Q: What is the target, and where is its site?

A: It is the decarboxylase NovR from Gammaproteobacteria, possibly a single domain of it. The site consists mostly of loops and helices. Every structure and binding effect described here is computed, not measured.

Q: Here is the target sequence: MSDTIQQDANNMAIGAGKFNIPMPPTFTDKFAQRQYEKQRLAAGFRAFALHQFDEGLAGHITLRDCIEPDTFWVNPLGIHFSMIKASDLVRIDHKGNIIDGAHAVNNAAFAIHSRVHMARPDVNAVAHAHTKYGRAFSALGELLKPISQDACMFYENHGLFETFTGVVAHKDEGDMIAQALGEHSAVILQNHGLITVGSSVDAAVANFILMDSCCQSQLLAQAAGPLTLIGHDTALKTKAANGSDLVTWGNFQPLYSMLHASDPSFLA

The starting binder is this nanobody: QLQLVESGGGLVQAGGSMRLSCAASGTSDPASMGWHRQAPGKQRELVARIANEIILYDDSVKGRFTISRDNTKNTVYLQMNSLKVEDTAVYYCAANVKVGDFQKYWGQGTQVTVSS

Predicted structure:
């Protein structure tokens, strides 16, 4: 356990130095790692279904392959998120060619995720859906504000991609979205939805669920009256304490355990 | 292990130009290289980054700064034109390298001061 990982664990839990806490696995066998990460991707789709982030054909979570990192795993076309298994996942390259799998995929939406993965080699997972609150908030053309401890995770850590209409169309919308994402964990797609990223599927999905909840909270709070914001230094301190790779991965683990206990069929 | 060495900082008048260099040395090839800056009392912020031929710029520098990379020398350059006083900061070279997990490496920083 690196010093950084141990410090994050100590910040997260009393007893982290004495007792077992949830920790990301490590692998020496890359085929075992691939299977594990595919199973986590499938669980991510089950989590999306549980949160009703499952409208039609629009949602996607992509995972960079640990063996062939210029290829990506994605959900099959036409299978509801609640039914996805690891064996249903499809591996495609950055051009959308199917490398491995037995299902069609939504090629147009993947093109955006491919450009994000290419711009951010440190990002192994990209999550996107057209959620009720994400769509509603994205129509405001503004960023999330630090109105809660949860919202601090996105303070100076998310971008806004503004749709541009005009004669000159950009050649690749995915590159423009990657620009708006920058080095952040998330981007709001104006009039569209949300994208979150992570070094793991667990982290990207945890960030997505949290961001959608923050959209809901801010919409409700703004409708009720003027906001009281957390101050700049406090928001940054809160983000630093709660936004590490370990804590973000850890935020998914209780949900993963519940999904596993409820219906482990996603492992297949 | 990766080491990053910046060069090229200093004092420049507003409207002027400056070029920063950062050489990476070590046993690993970086997947991405770029520049961040930190003004006094502020957080370190992205200026520009290049990975897999995709370039990201902060909005405040777009059109004025140009990042380029020489992969044969593992060196990244930042050409800064039309400099403004608000560009004054310590500029840090950054690289991401896959060593098991991805790890981010930083240079020591070089001061850029833009006088009016």
């Amino acid at each position: 356990m690196s010093d950084t990982i141990q410090q994050d664990a100590n910040n997260m839990a009393i007893g982290a130095g004495k007792f077992n806490i949830p920790m990301p696995p490590t692998f020496t066998d890359k085929f075992a790692q691939r299977q594990y990460e595919k199973q986590r991707l499938a669980a991510g789709f089950r989590a999306f279904a549980l949160h009703q982030f499952d409208e039609g054909l629009a949602g996607h979570i992509t995972l960079r392959d640990c063996i062939e990192p210029d290829t990506f795993w994605v959900n099959p076309l036409g299978i509801h998120f609640s039914m996805i298994k690891a064996s249903d996942l499809v591996r495609i390259d950055h051009k959308g060619n199917i490398i491995d799998g037995a299902h069609a995929v939504n090629n147009a939406a993947f093109a955006i995720h491919s450009r994000v993965h290419m711009a951010r080699p440190d990002v192994n997972a990209v999550a996107h859906a057209h959620t009720k609150y994400g769509r509603a908030f994205s129509a405001l053309g503004e960023l999330l504000k630090p109105i809660s401890q949860d919202a601090c995770m996105f303070y100076e850590n998310h971008g806004l991609f503004e749709t541009f209409t005009g004669v000159v169309a950009h050649k690749d919308e995915g590159d423009m979205i990657a620009q708006a994402l920058g080095e952040h964990s998330a981007v709001i797609l104006q009039n569209h939805g949300l994208i979150t990223v992570g070094s793991s599927v667990d982290a990207a999905v945890a960030n997505f669920i949290l961001m959608d909840s923050c959209c809901q909270s801010q919409l409700l709070a703004q409708a009720a009256g003027p906001l009281t914001l957390i101050g700049h230094d406090t928001a940054l301190k809160t983000k630093a304490a709660n936004g590490s790779d370990l804590v973000t991965w850890g935020n998914f683990q209780p949900l993963y355990s519940m999904l596993h206990a409820s219906d482990p069929s996603f492992l297949a | 292990q990766l080491q990053l060495v910046e060069s090229g900082g200093g004092l420049v008048q507003a409207g002027g130009s400056m070029r920063l260099s950062c050489a990476a040395s070590g046993t690993s090839d970086p997947a991405s290289m770029g520049w961040h800056r930190q003004a006094p009392g502020k957080q370190r912020e992205l200026v520009a980054r290049i990975a897999n031929e995709i370039i990201l710029y902060d909005d405040s520098v777009k059109g004025r700064f140009t990042i380029s990379r020489d992969n044969t020398k593992n060196t990244v350059y930042l050409q800064m034109n039309s400099l403004k006083v608000e560009d004054t900061a310590v500029y840090y070279c950054a690289a991401n390298v896959k060593v098991g997990d991805f790890q981010k490496y930083w240079g020591q920083g070089t001061q850029v001061t833009v006088s009016s």

How are its variants compared?

A: Each mutates the reference, the best binder so far, and replaces it only if predicted to bind better. Numbering is sequential along each chain, not by an antibody scheme.

Q: Does R49V, in CDR2, gain or lose affinity?

A: It is predicted to lose affinity. A long, positive side chain becomes small and nonpolar, but neither binder can be reliably placed on the target, so contacts offer no explanation.

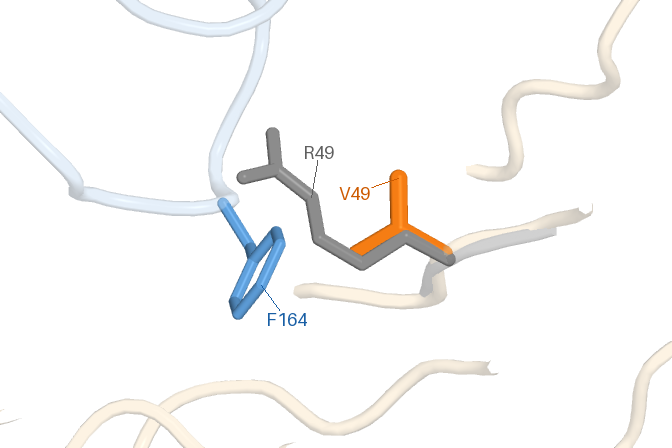
R49V near target F164, with the old binder laid onto the new pose, the old side chain gray, the new orange and target residues blue. Only one of the repeated predictions is pictured each time, with dashes for its possible hydrogen bonds; a bond that most other predictions lack is treated as absent in the text.

Q: Should R49Y bind worse than the reference?

A: Yes, it is expected to. An aromatic ring replaces the charge, and the binder's placement stays uncertain.

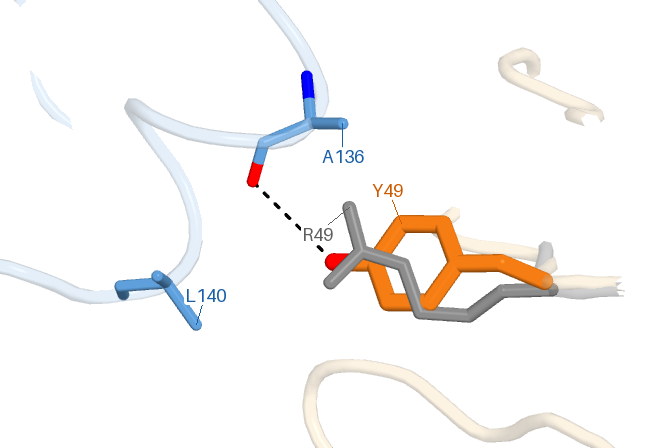
R49Y near target A136 and L140, with the old binder laid onto the new pose.

Q: What does A51M, also in CDR2, mean for binding?

A: Reduced binding is predicted. Methionine adds flexible, nonpolar bulk, but there is no dependable pose to interpret.

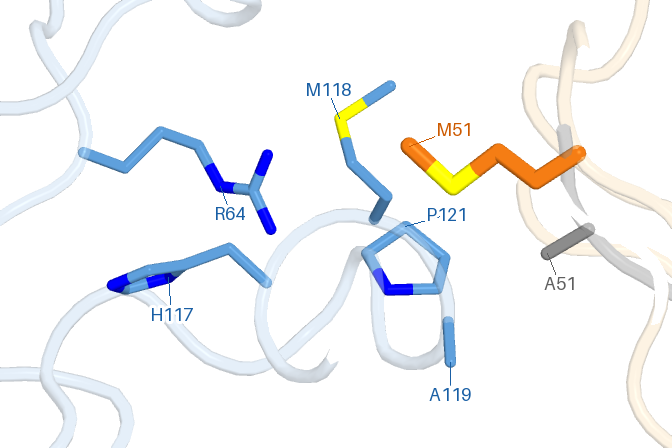
A51M with target R64, M118, A119 and P121.

Q: Does R49E raise or lower affinity?

A: It lowers predicted affinity. Reversing the charge, like removing it, leaves the docking unresolved.

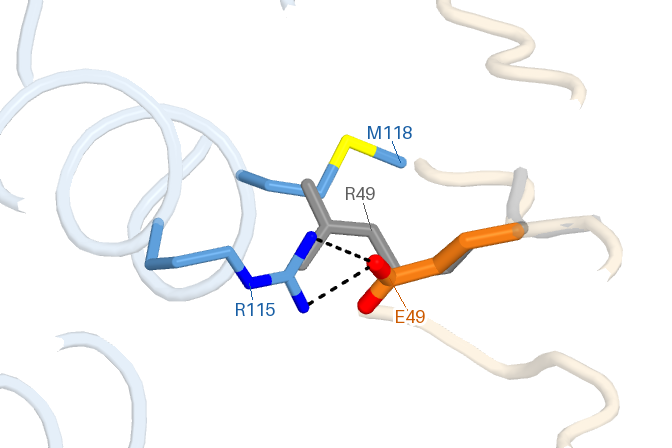
R49E near target R115 and M118, with the old binder laid onto the new pose.

Q: Would A51V bind worse?

A: Yes, in the prediction. Valine adds a branched side chain without settling the pose, and the starting design remains the reference.

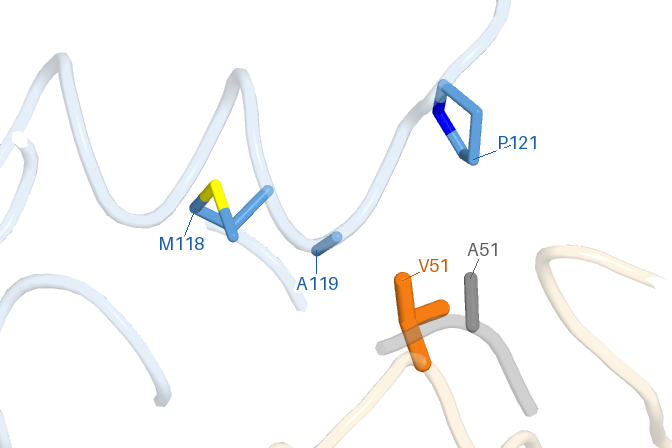
A51V with target M118, A119 and P121.

Q: Summarise the effect of Y57Q, in CDR2.

A: Enhanced binding is predicted, and this variant becomes the reference. With a flexible amide replacing the aromatic ring, the binder adopts a credible pose, in which Q57 makes a backbone hydrogen bond to target Q179. That bond alone does not explain the side-chain preference.

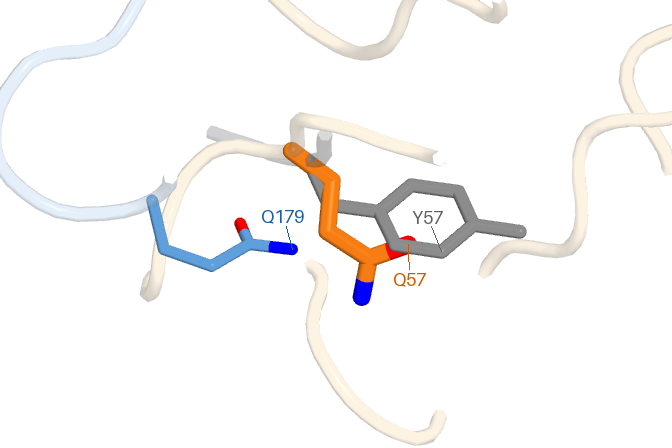
Y57Q with target Q179.

Q: Does L56V with Q57Y gain or lose affinity?

A: It loses a great deal of predicted affinity. In the reference, binder L56 rests against target A119, A178 and G182, whereas the variant has no reliable placement. Shortening the leucine may cost packing, but tyrosine at 57 already accompanies uncertain docking, so the blame cannot be divided.

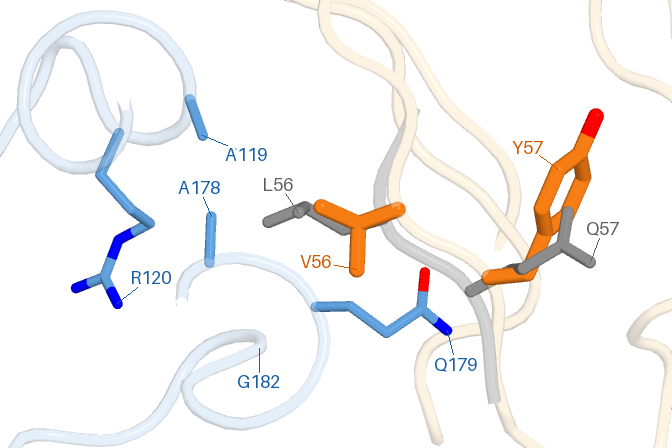
L56V and Q57Y with target A119, A178, Q179 and G182.

Q: Should R49K, together with F102R in CDR3, bind worse?

A: No, it is predicted to bind far better, and both mutations carry forward. Binder K49 keeps the arginine's packing and salt bridge with target E183 but loses its hydrogen bond to the A119 backbone. Where binder F102 lies against target P121 and D122, R102 contacts D122 and S199 and forms a salt bridge with D122. Binder V99 also gains contact with target R64, and binder G100 a backbone hydrogen bond with target P121.

The new charge pair plausibly helps, even though K49 and R102 both sit near the target's positive R120, but neither mutation can be credited alone.

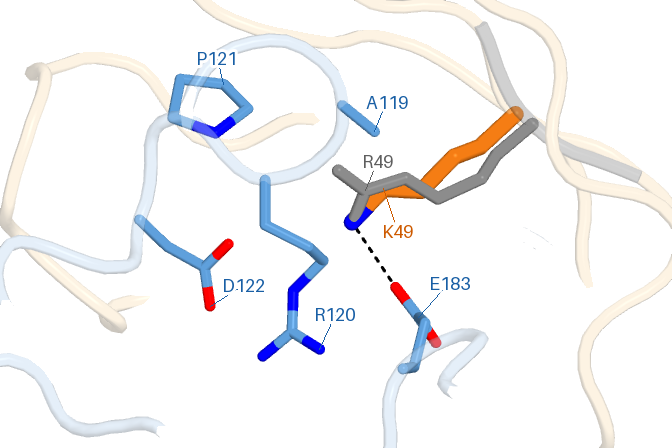
R49K with target A119, R120, D122 and E183.

Q: Does I54V in CDR2, with R102W, raise or lower affinity?

A: It lowers predicted affinity sharply. In the reference, binder I54 nestles against target R115, M118 and A119. Valine is shorter, and tryptophan cannot replace the salt bridge to target D122. Either could explain why the pose becomes uncertain.

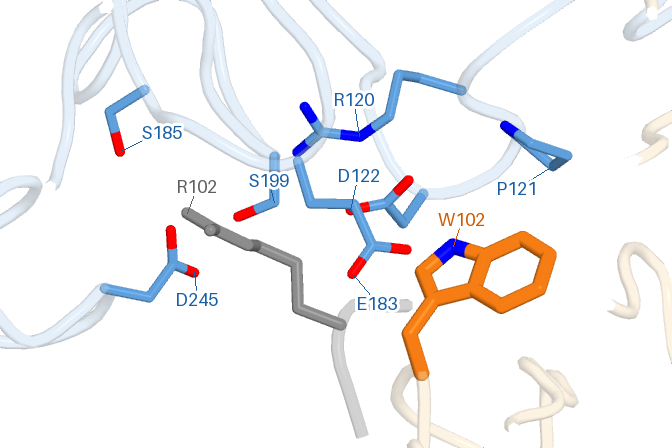
R102W with target R120, D122 and S199.

Q: Would L56N bind worse than the reference?

A: Yes, far worse, as modelled. Leucine's contacts with target A119, A178 and G182 give way to one with Q179. Binder H36 loses its hydrogen bond to target E183, although binder K49 gains one to the backbone of target A119. The small, nonpolar patch probably suits leucine better than a polar amide.

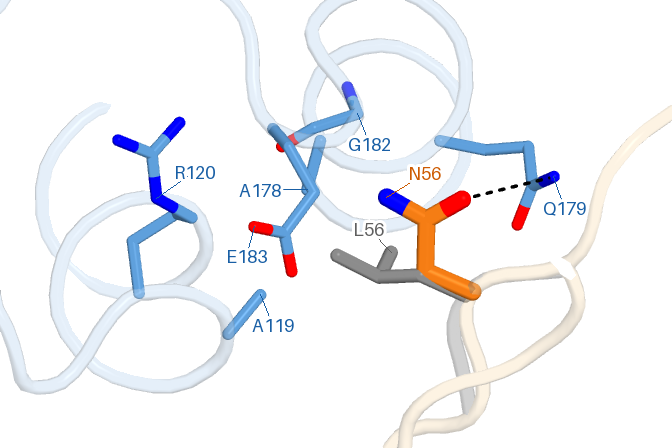
L56N with target A119, A178, Q179 and G182.

Q: What is the binding consequence of L56K?

A: Greatly reduced binding is predicted, with no trustworthy pose. Lysine brings a charge to where leucine covers the target's alanines and glycine, which again suggests a need for nonpolar packing.

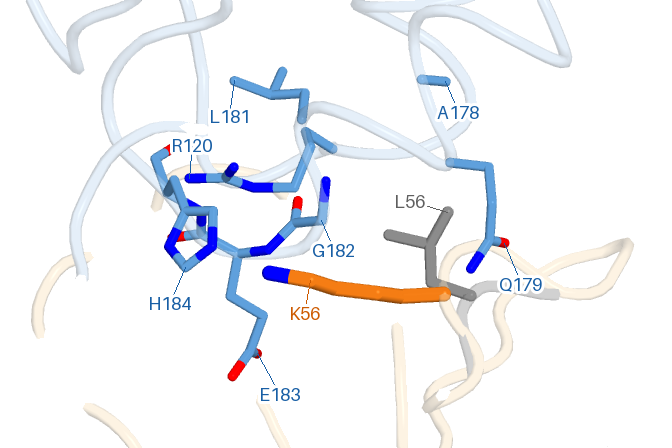
L56K laid onto the earlier design's pose, with target R120, A178, Q179 and G182.

Q: Does G100S, in CDR3, gain or lose affinity?

A: It loses heavily in predicted affinity. Binder G100 bonds backbone to backbone with target P121, while the serine variant cannot be placed with confidence. The loop may need glycine's small size or conformational freedom.

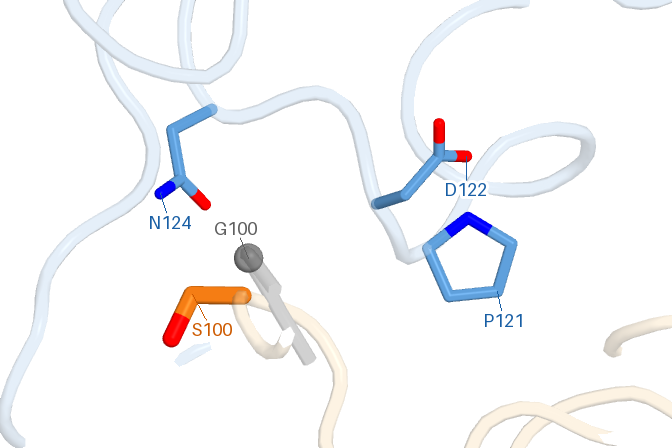
G100S with target P121, D122 and N124.

Q: Should the neighbouring V99K bind worse?

A: Yes, it is expected to. Valine sits against target R64 and P121, whereas lysine reaches P69 and D70, forming a salt bridge with D70. That bridge apparently does not repay the lost packing.

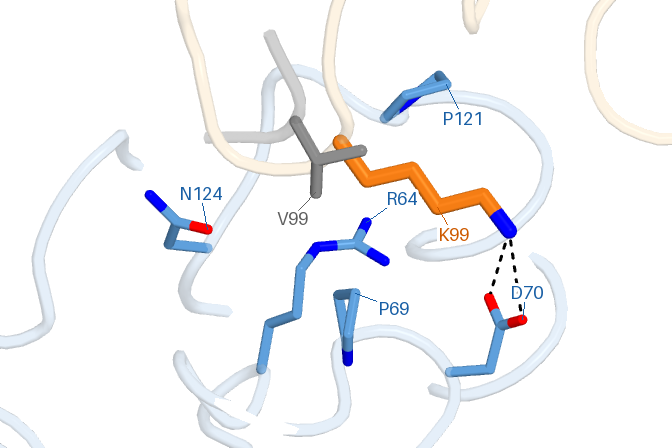
V99K with target R64, P69, D70 and P121.

Q: Summarise the effect of A31G, in CDR1, with V99P.

A: Predicted binding is reduced. Without its methyl group, binder residue 31 only grazes target P121, and proline at 99 trades target R64 and P121 for P69. Both loosen contact with P121, so either may contribute.

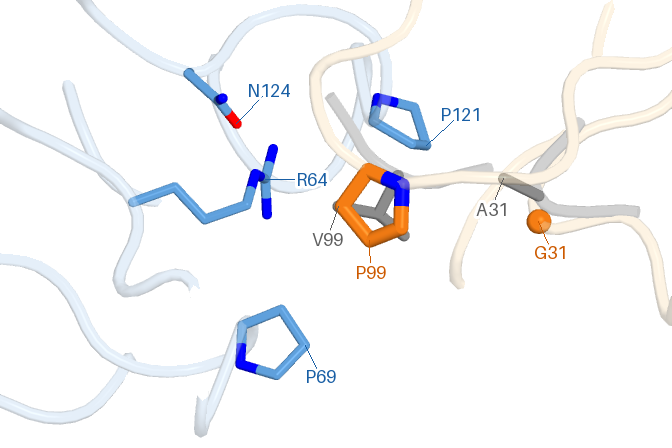
V99P and A31G with target R64, P69 and P121.

Q: Does A31L raise or lower affinity?

A: It raises predicted affinity and joins the reference. Leucine, like alanine, contacts target P121, and its larger nonpolar surface may fit the ring better. The gain could also come through CDR3, where binder D101 adds a backbone-to-backbone hydrogen bond with target D122. Binder R102 exchanges contact with target S199 for V123 and gains a hydrogen bond to the E183 backbone.

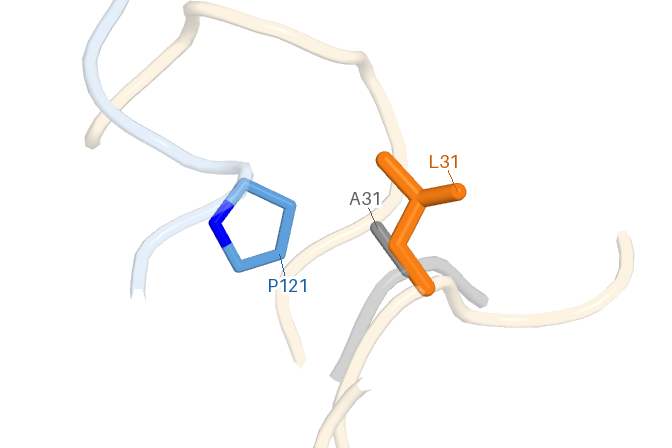
A31L with target P121.

Q: Would L56W with R102W bind worse?

A: Yes, it is predicted to bind far worse, and its placement is unreliable. In the reference, binder R102 has salt bridges to target D122 and D245, plus hydrogen bonds to S185 and the E183 backbone. Tryptophan cannot reproduce that network, and at 56 it may be too bulky for the leucine's patch. The two effects cannot be separated.

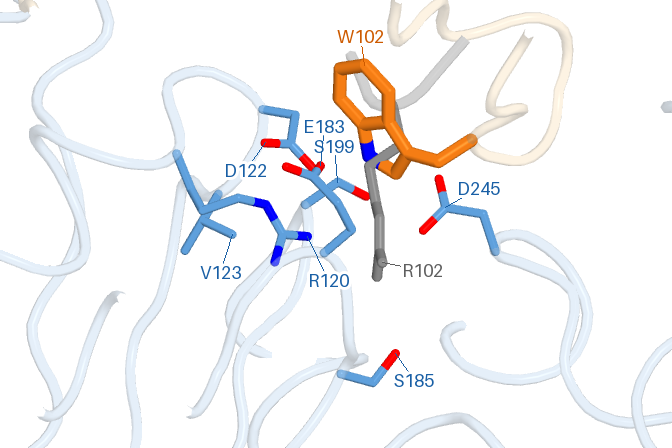
R102W with target D122, E183, S185 and D245.

Q: What does K104R, in CDR3, mean for binding?

A: Reduced binding is predicted. Both side chains form a salt bridge with target E183, but binder D101 loses its backbone bond to target D122, and binder R102 its contact with target V123. The broader arginine may nudge the loop out of position.

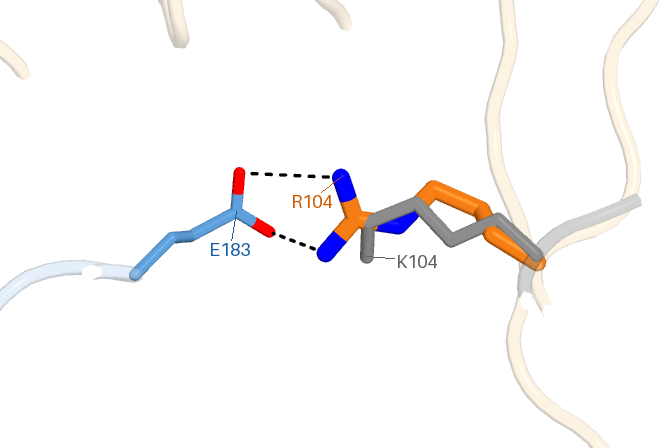
K104R with target E183.

Q: Which design is best overall?

A: The one carrying A31L, R49K, Y57Q and F102R, which has a confidently modelled interface and is predicted to bind far better than the start.

Its sequence is: QLQLVESGGGLVQAGGSMRLSCAASGTSDPLSMGWHRQAPGKQRELVAKIANEIILQDDSVKGRFTISRDNTKNTVYLQMNSLKVEDTAVYYCAANVKVGDRQKYWGQGTQVTVSS

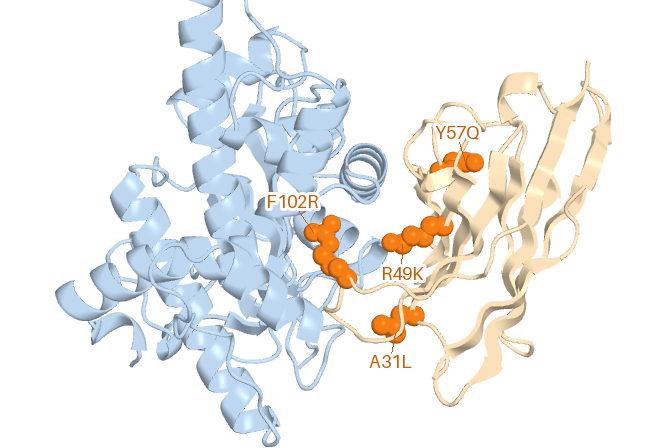
The final complex, with the target pale blue, the binder pale orange and side chains that differ from the start as orange spheres.

Q: What does this target want from a binder?

A: The predictions favor positive side chains facing its acidic residues: lysines at binder positions 49 and 104 for target E183, supported by a hydrogen bond from binder H36, and arginine at 102 for target D122 and D245. They also favor aliphatic packing, with binder L31 and A51 on target P121, I54 on target R115, M118 and A119, L56 on target A119, A178 and G182, and V99 on target R64. Glutamine at 57 and glycine at 100 are preferred where the binder makes backbone hydrogen bonds.

They disfavor polar or charged residues at 56, tyrosine at 57, lysine at 99, serine at 100 and even the conservative arginine at 104. Tryptophan at 102 also looks unpromising, though it appears only alongside other mutations.